# A nanobody against a DUF1214 domain

The surface this nanobody covers is part sheet and part loop: aromatic strand residues and nearby arginines, flanked by a short stretch near the N-terminus and by loops with aromatic rings of their own. It belongs to a DUF1214 domain-containing protein from Pseudomonadota.

Target: MGALGGEELRPHLASITSRASIHSPEGHRHPLRRGRHPHAGEYKLKVNDVPVGGFWSISVYNADGYFEPNDLNAYSLNNVTAKKDKDCSIEVQFGGCTENSVNCLPIVQGWNYMVRLYRPHKETLDGAWKFPAAMLAK

Starting nanobody: QVKLEESGGGLVQAGGSLRLSCAASGSTSNVFVMGWFRQAPGKEREFVADILLGLGSTYYADSVKGRFTIYRDNYKNTVYLQMNSLKPEDTAVYYCNAIDSIFWRDYWGQGTQVTVSS

The predicted pose of the binder on its target:
Amino acid sequence: MGALGGEELRPHLASITSRASIHSPEGHRHPLRRGRHPHAGEYKLKVNDVPVGGFWSISVYNADGYFEPNDLNAYSLNNVTAKKDKDCSIEVQFGGCTENSVNCLPIVQGWNYMVRLYRPHKETLDGAWKFPAAMLAK
Amino acid sequence: QVKLEESGGGLVQAGGSLRLSCAASGSTSNVFVMGWFRQAPGKEREFVADILLGLGSTYYADSVKGRFTIYRDNYKNTVYLQMNSLKPEDTAVYYCNAIDSIFWRDYWGQGTQVTVSS
Repeated sequence: MGALGGEELRPHLASITSRASIHSPEGHRHPLRRGRHPHAGEYKLKVNDVPVGGFWSISVYNADGYFEPNDLNAYSLNNVTAKKDKDCSIEVQFGGCTENSVNCLPIVQGWNYMVRLYRPHKETLDGAWKFPAAMLAK
Repeated sequence: QVKLEESGGGLVQAGGSLRLSCAASGSTSNVFVMGWFRQAPGKEREFVADILLGLGSTYYADSVKGRFTIYRDNYKNTVYLQMNSLKPEDTAVYYCNAIDSIFWRDYWGQGTQVTVSS
């Protein structure tokens, strides 16, 4: 299992998987299984004003749902450690990472990610607001 | 490699107070939240309270709001749970919990018994 236990014990933690949030030009009509069918490349998402009372994070997993070792030791990003743009938004890059990359999480064939929202506000829980999906950029 | 050590449990009469302490040691630099869970015999472990170590904001289960206060030491990885107006239903083993932000790994203490007599 890539995700650690204890999440079901907390009424104030929400998790959003990327099972179907890796988009490609072909458009997928079938539900994607964990980590199947992502193309190689670079993906990005940009988010601001995430409606949480405290903390959110993004973790990247391999096709089997585990962290995959990488030379950058980069496995997750969160709203405290991420670099913000001038408008306080955060752009996250998946793949194509170098030592000089900002907010970049390495990926492997079959990758997926999980967004965790600690103390999510009502609009996240009822679906009025959605965490942006990662979109192929190259 | 986070180790959590609880203390402060014991026997107290209903209406009384107790303060639990939890000291975190080891690789604590990425711990973003610490808190307390409890487990009564024959019941599932349930959330009690937590505190975000960066922002200092707190969150409480409905069953303890207004009676329990979680707070941390100014400078260190120690959190406290002040439990006031204790009820027999608060009887449980109380576990300290911490989560690291890199791997989202839960760490648990060994637990400390709180017994509230009527």

Every structure here, and the effect of every change, is computed rather than measured. Numbering is sequential along each chain, with no antibody scheme. A script picks the changes, always to the binder, and each trial builds on the best design so far and is compared with it.

## The CDR1 and CDR2 side

I'd call the first trial, isoleucine 51 to valine, neutral for predicted binding. Either side chain only grazes target Arg119, so there is probably little to lose. Binder Trp104 also lets go of target Ser57, at no evident cost. The starting design stays.

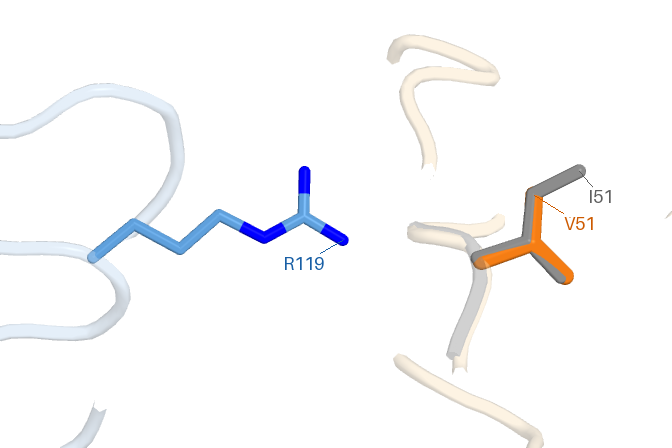
Isoleucine 51 to valine beside target Arg119, with the old side chain gray, the new one orange and target residues blue. Each close-up shows one of several predicted models, with close polar atoms joined by dashes; the text follows the consensus of the predictions, so the two can differ.

Phenylalanine 32 to arginine with tyrosine 59 to glutamate is worth a look, because it impairs predicted binding. Binder Phe32 rests on target Phe55 and Tyr118, and binder Tyr59 on target His12. The variant has no reliable placement. Trading rings for charges plausibly spoils that packing, though I can't say which change matters.

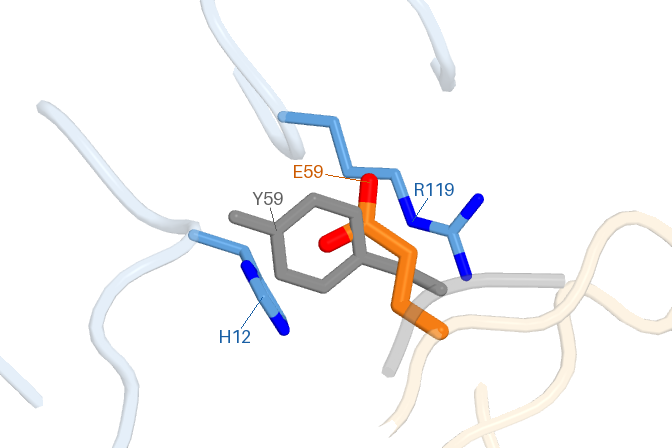
Tyrosine 59 to glutamate, with target His12 and Arg119.

Next to the best design so far, the aspartate 50 to asparagine variant is predicted to bind far worse. Binder Asp50 hydrogen-bonds to target His12 and Tyr118 and forms a salt bridge with Arg119. Asparagine is nearly the same shape but neutral, and the variant finds no dependable position, so I infer that the charge matters.

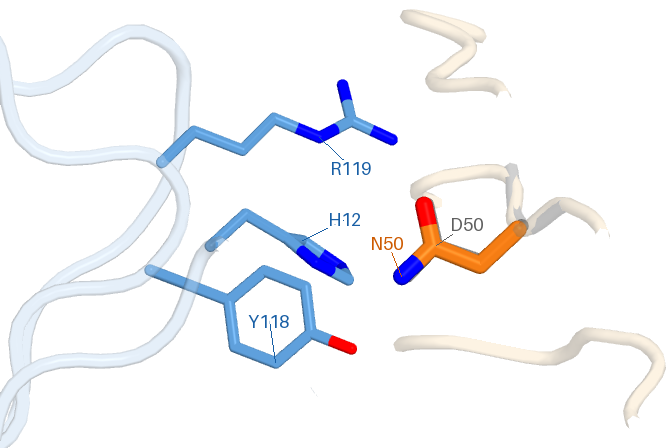
Aspartate 50 to asparagine, laid onto the earlier design's pose, with target His12, Tyr118 and Arg119.

Phenylalanine 32 to tryptophan leaves the nanobody about as good a binder in the prediction. The larger ring keeps target Phe55 and trades Tyr118 for Asn78, Val80 and Thr81. Binder Val33 and Leu52 reach that same Phe55, while target His12 loses binder Phe47 and Asp50 but gains a hydrogen bond from Tyr59. These shifts seem to cancel, and Phe32 stays.

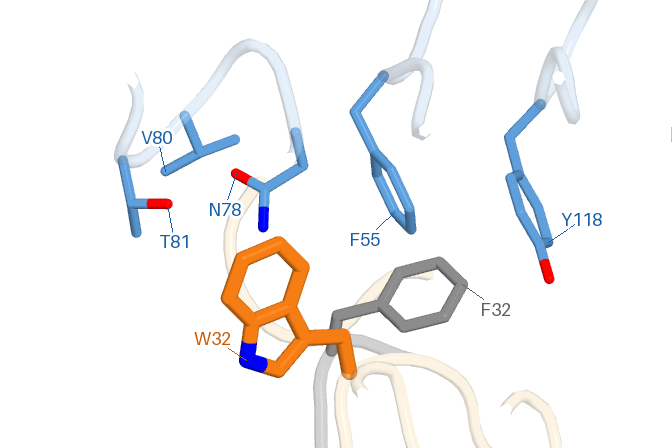
Phenylalanine 32 to tryptophan, with target Phe55, Asn78, Val80, Thr81 and Tyr118.

## CDR3 and the neighboring loops

I'd call the combination of phenylalanine 32 to tyrosine, serine 101 to asparagine and phenylalanine 103 to aspartate a loser for predicted binding. Beforehand, binder Phe32 lies on the target's aromatic strand residues, the Ser101 backbone bonds to target Ser76, and Phe103 sits against target Phe67 and Tyr75. Afterwards the placement is uncertain. A carboxylate should suit those last two rings poorly, but no change is isolated.

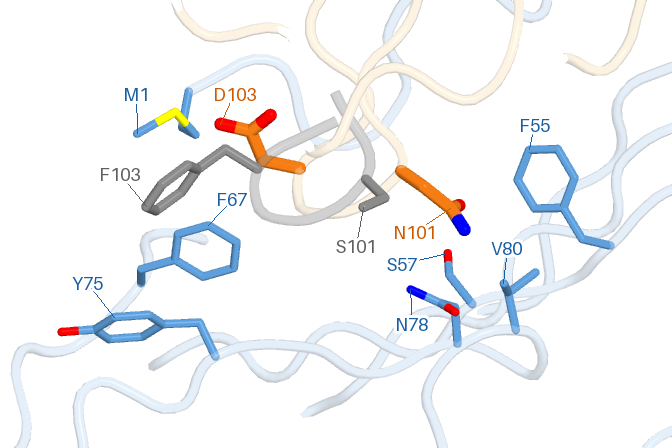
Serine 101 to asparagine and phenylalanine 103 to aspartate, with target residues including Phe55, Phe67, Tyr75 and Asn78.

Phenylalanine 32 to tyrosine, isoleucine 99 to valine and aspartate 106 to glutamate together merit a look, because they weaken predicted binding. Binder Ile99 lies along target Arg10, and Asp106 pairs with its charge. Each swap is conservative, yet the variant has no settled position. Tyr32 is shared with the previous trial, which makes it a suspect without establishing the cause.

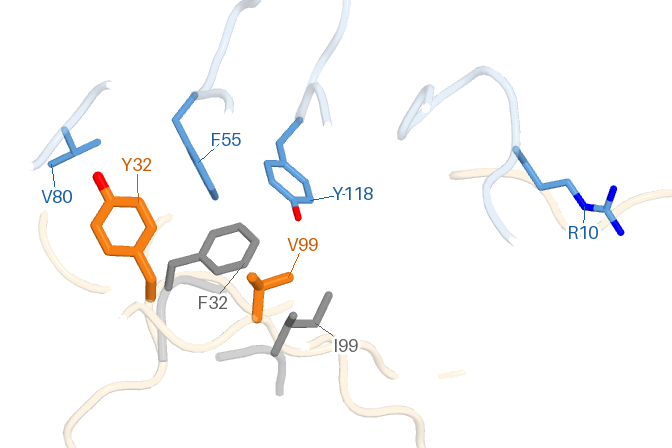
Phenylalanine 32 to tyrosine and isoleucine 99 to valine, with target Arg10, Phe55, Val80 and Tyr118.

Compared with the best design so far, the variant with isoleucine 51 to glutamine and aspartate 106 to tyrosine is predicted to bind better. Gln51 makes no lasting contact, and Tyr106 gives up the salt bridge with target Arg10 to lie against Gly6. Binder Asp50 now pairs with that arginine, which may make up for the loss. Both changes carry forward, with the credit undivided.

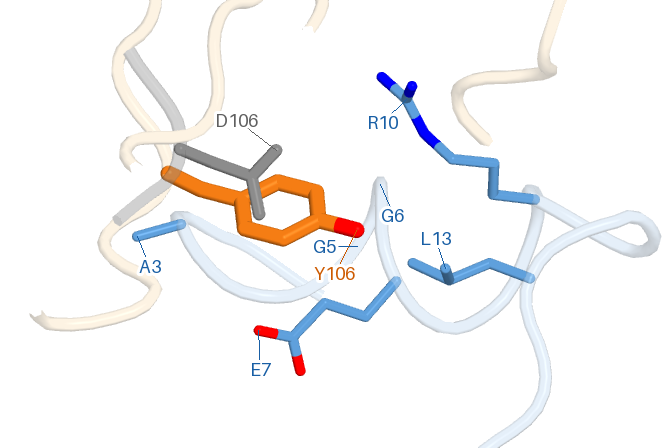
Aspartate 106 to tyrosine, with target residues including Gly5, Gly6, Glu7 and Arg10.

Serine 101 to leucine leaves the nanobody a weaker binder by prediction. Leucine reaches target Phe55, but the backbone hydrogen bond to target Ser76 disappears. I suspect the bulkier side chain displaces the loop. Serine stays.

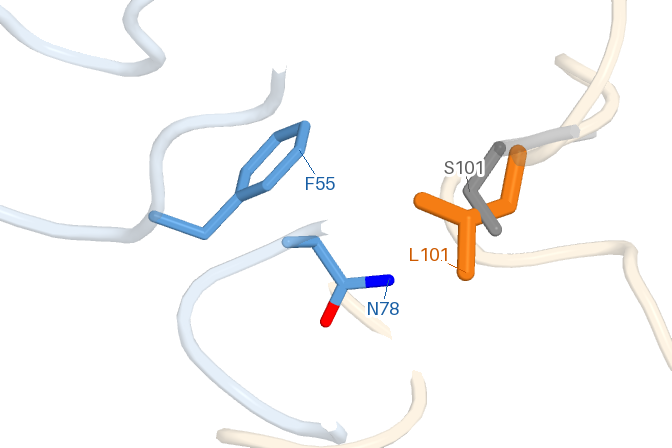
Serine 101 to leucine, with target Phe55 and Asn78.

I'd call isoleucine 102 to asparagine a winner for predicted binding. In the best design so far, the isoleucine simply leans on target Tyr75. Asparagine hydrogen-bonds to target Ser76 through both its side chain and its backbone. An amide can donate and accept, which probably suits this polar spot better than a hydrocarbon does. Asn102 is kept.

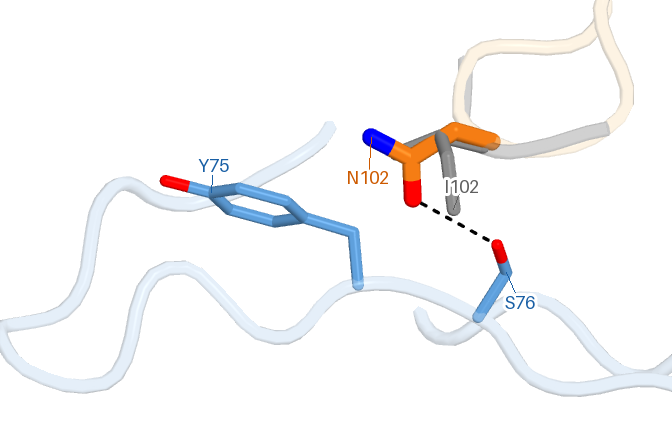
Isoleucine 102 to asparagine, with target Tyr75 and Ser76.

The trio of leucine 52 to proline, threonine 58 to tyrosine and tyrosine 106 to asparagine deserves a look, because it improves predicted binding. Pro52 keeps target Phe55 and Tyr118 but drops Gly54. Position 58 still bonds to target Arg119 through its backbone. Asn106 preserves a hydrogen bond that the tyrosine makes to the backbone of target Gly6, and now rests on Gly5.

Elsewhere, binder Phe32 gains target Asn78 and Val80, binder Val33 gains Phe55, and binder Trp104 loses Leu13. Proline may stiffen CDR2 helpfully, but the gain belongs to the set, and all three carry forward.

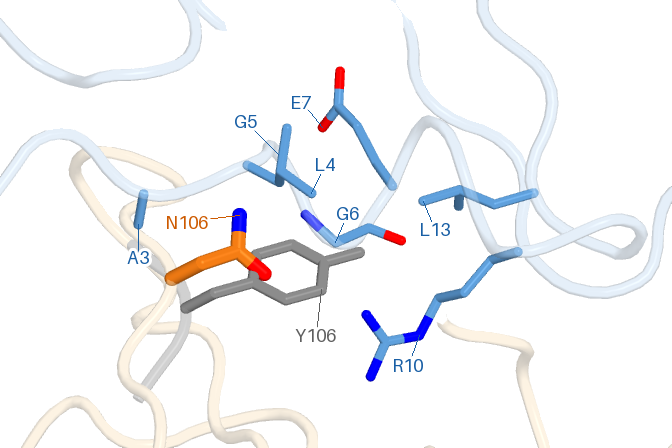
Tyrosine 106 to asparagine, with target residues including Gly5, Gly6, Glu7 and Arg10.

## The target's sheet and its margins

Next to the best design so far, the tryptophan 104 to phenylalanine variant is predicted to bind far worse. Binder Trp104 lies across target Phe55, Ser57 and Arg116 and hydrogen-bonds to that serine. Phenylalanine touches only Leu13 and Arg116, and binder Asn102 loses its hold on target Asn73 and Tyr75. Since the serine bond vanished harmlessly in the first trial, I suspect the indole's size counts, perhaps by bracing CDR3.

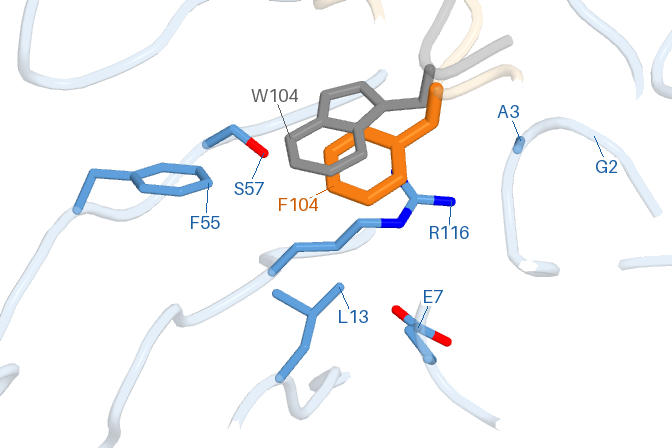
Tryptophan 104 to phenylalanine, with target residues including Leu13, Phe55, Ser57 and Arg116.

Valine 33 to glutamine leaves the nanobody a far weaker binder in the prediction. Binder Val33 sits against target Phe55, and with glutamine the complex has no trustworthy arrangement. A longer, polar side chain probably fits badly in this nonpolar spot.

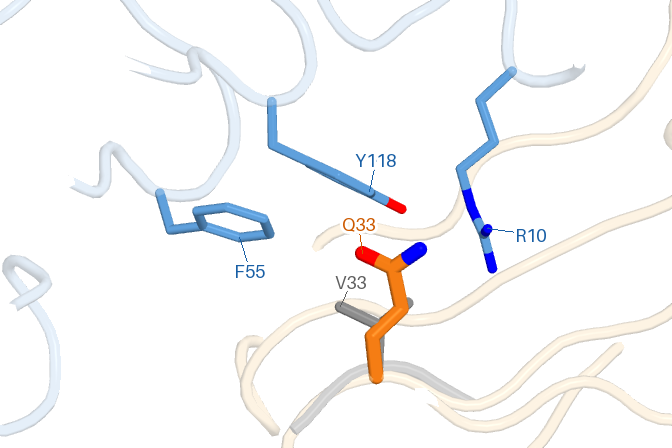
Valine 33 to glutamine, laid onto the earlier design's pose, with target Arg10, Phe55 and Tyr118.

I'd call glutamine 51 to isoleucine with tryptophan 104 to phenylalanine a heavy loser for predicted binding. Position 51 only brushes target Tyr118 either way, but the whole binder shifts. Phe104 leaves target Phe55 and Ser57 for Tyr61 and Met114, keeping Arg116, while binder Phe32 moves from target Asn78 and Val80 to Leu13 and Arg116. Restoring isoleucine does not make up for the missing indole.

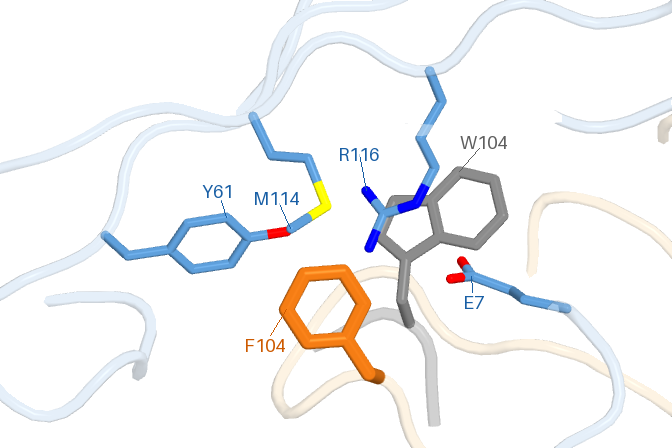
Tryptophan 104 to phenylalanine, with the old binder laid onto the new pose, beside target Glu7, Tyr61, Met114 and Arg116.

Glutamine 51 to isoleucine, tryptophan 104 to phenylalanine and asparagine 106 to tyrosine are worth a look together, because they sharply impair predicted binding. No convincing placement remains, so I can't follow the contacts of binder Trp104 on the sheet or Asn106 at the target's glycines. Ile51 and Tyr106 have each served in earlier best designs, making Phe104 the likeliest cause.

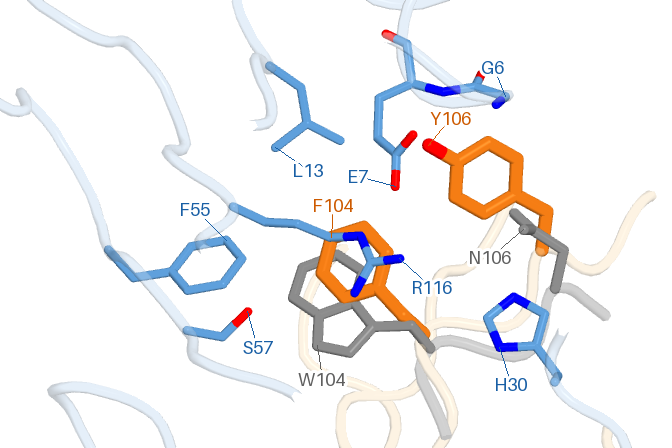
Tryptophan 104 to phenylalanine and asparagine 106 to tyrosine, with target residues including Gly6, Phe55, Ser57 and Arg116.

Against the best design so far, the proline 52 to asparagine variant is predicted to bind far worse. Asparagine still touches target Phe55 and Tyr118, and binder Ser101 regains its backbone bond to target Ser76. However, binder Phe32 loses target Asn78 and Val80, and binder Asp50 loses its backbone bond to Tyr118. Leucine and proline both serve here, so I infer a preference for nonpolar side chains, with rigidity a possible bonus.

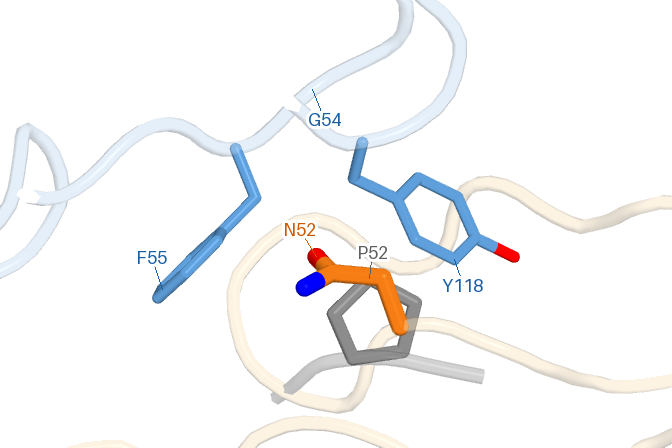
Proline 52 to asparagine, with target Gly54, Phe55 and Tyr118.

Changing aspartate 50 to leucine, serine 57 to arginine and phenylalanine 103 to tyrosine leaves a far weaker predicted binder. Beforehand, binder Asp50 engages target Arg10, His12 and Tyr118, binder Ser57 bonds to target Gly53 and Arg119, and binder Phe103 lies against target Leu32, Phe67 and Tyr75. The variant cannot be placed with confidence. Removing an acid and adding a base near two arginines looks unfavorable, though the changes aren't separated.

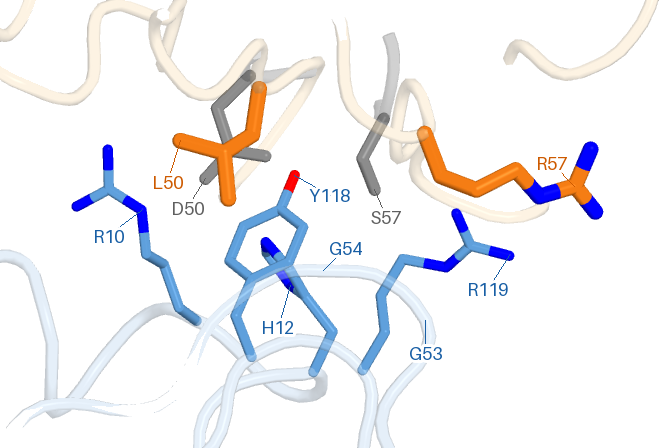
Aspartate 50 to leucine and serine 57 to arginine, laid onto the earlier design's pose, with target residues including Arg10, His12, Tyr118 and Arg119.

I'd call tryptophan 104 to phenylalanine with asparagine 106 to tyrosine a major loser for predicted binding. The contacts with the target's sheet and with Gly5 and Gly6 give way to an unresolved placement. Phe104 alone already causes a large drop, so this says little about Tyr106.

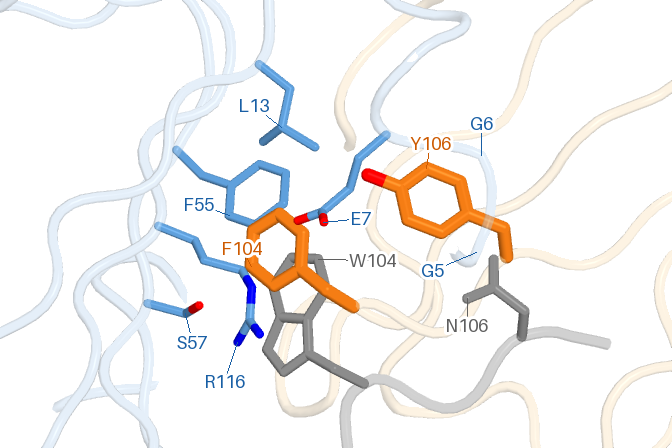
Tryptophan 104 to phenylalanine and asparagine 106 to tyrosine, with target residues including Gly5, Gly6, Phe55 and Arg116.

Serine 57 to aspartate, serine 101 to arginine and tryptophan 104 to tyrosine merit a look as a set, because they greatly weaken predicted binding. Binder Ser57 starts out bonded to target Gly53 and Arg119, while binder Ser101 only skims target Ser76 and Asn78. The variant has no reliable position. Losing the indole from the sheet may be enough, but either new charge could contribute.

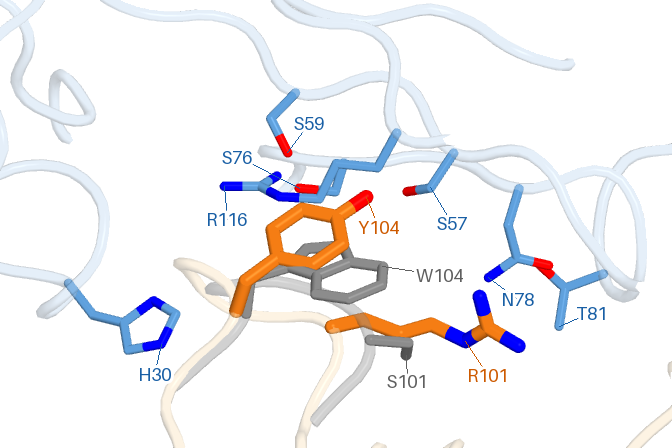
Tryptophan 104 to tyrosine and serine 101 to arginine, laid onto the earlier design's pose, with target residues including Ser57, Ser76, Asn78 and Arg116.

## What this target wants

The best design overall comes from the tenth trial and differs from the start by Gln51, Pro52, Tyr58, Asn102 and Asn106. Its interface is modelled with confidence, and it is predicted to bind far better than the starting nanobody.

Final nanobody: QVKLEESGGGLVQAGGSLRLSCAASGSTSNVFVMGWFRQAPGKEREFVADQPLGLGSYYYADSVKGRFTIYRDNYKNTVYLQMNSLKPEDTAVYYCNAIDSNFWRNYWGQGTQVTVSS

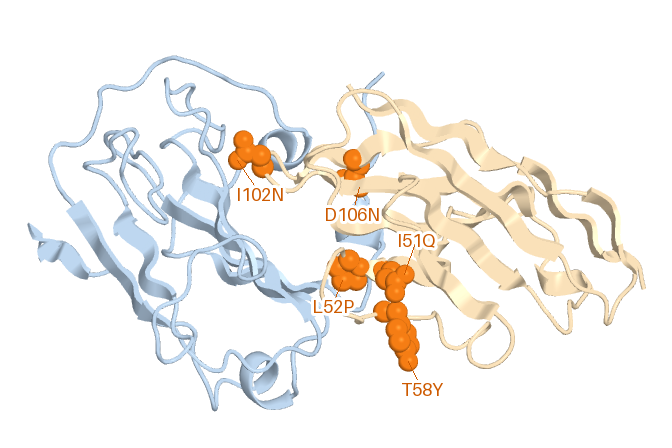
The final complex, with the target pale blue, the binder pale orange and side chains that differ from the start as orange spheres.

The predictions favor two anchors on the binder: an aspartate at 50, among target Arg10, His12 and Tyr118, and a tryptophan at 104, across target Phe55, Ser57 and Arg116. Around target Phe55 they favor nonpolar packing, from phenylalanine or tryptophan at binder position 32, valine at 33 and proline at 52. Along the target's loop from Asn73 to Ser76, they favor asparagine at 102, with a small serine beside it at 101.

Binder Phe103 covers target Leu32, Phe67 and Tyr75, though it is never changed alone. Positions 51 and 106 look more forgiving, and 106 need not be acidic. On these predictions, the things to avoid are neutralizing position 50, shrinking the ring at 104, putting polar amides at 33 or 52, and adding bulk at 101.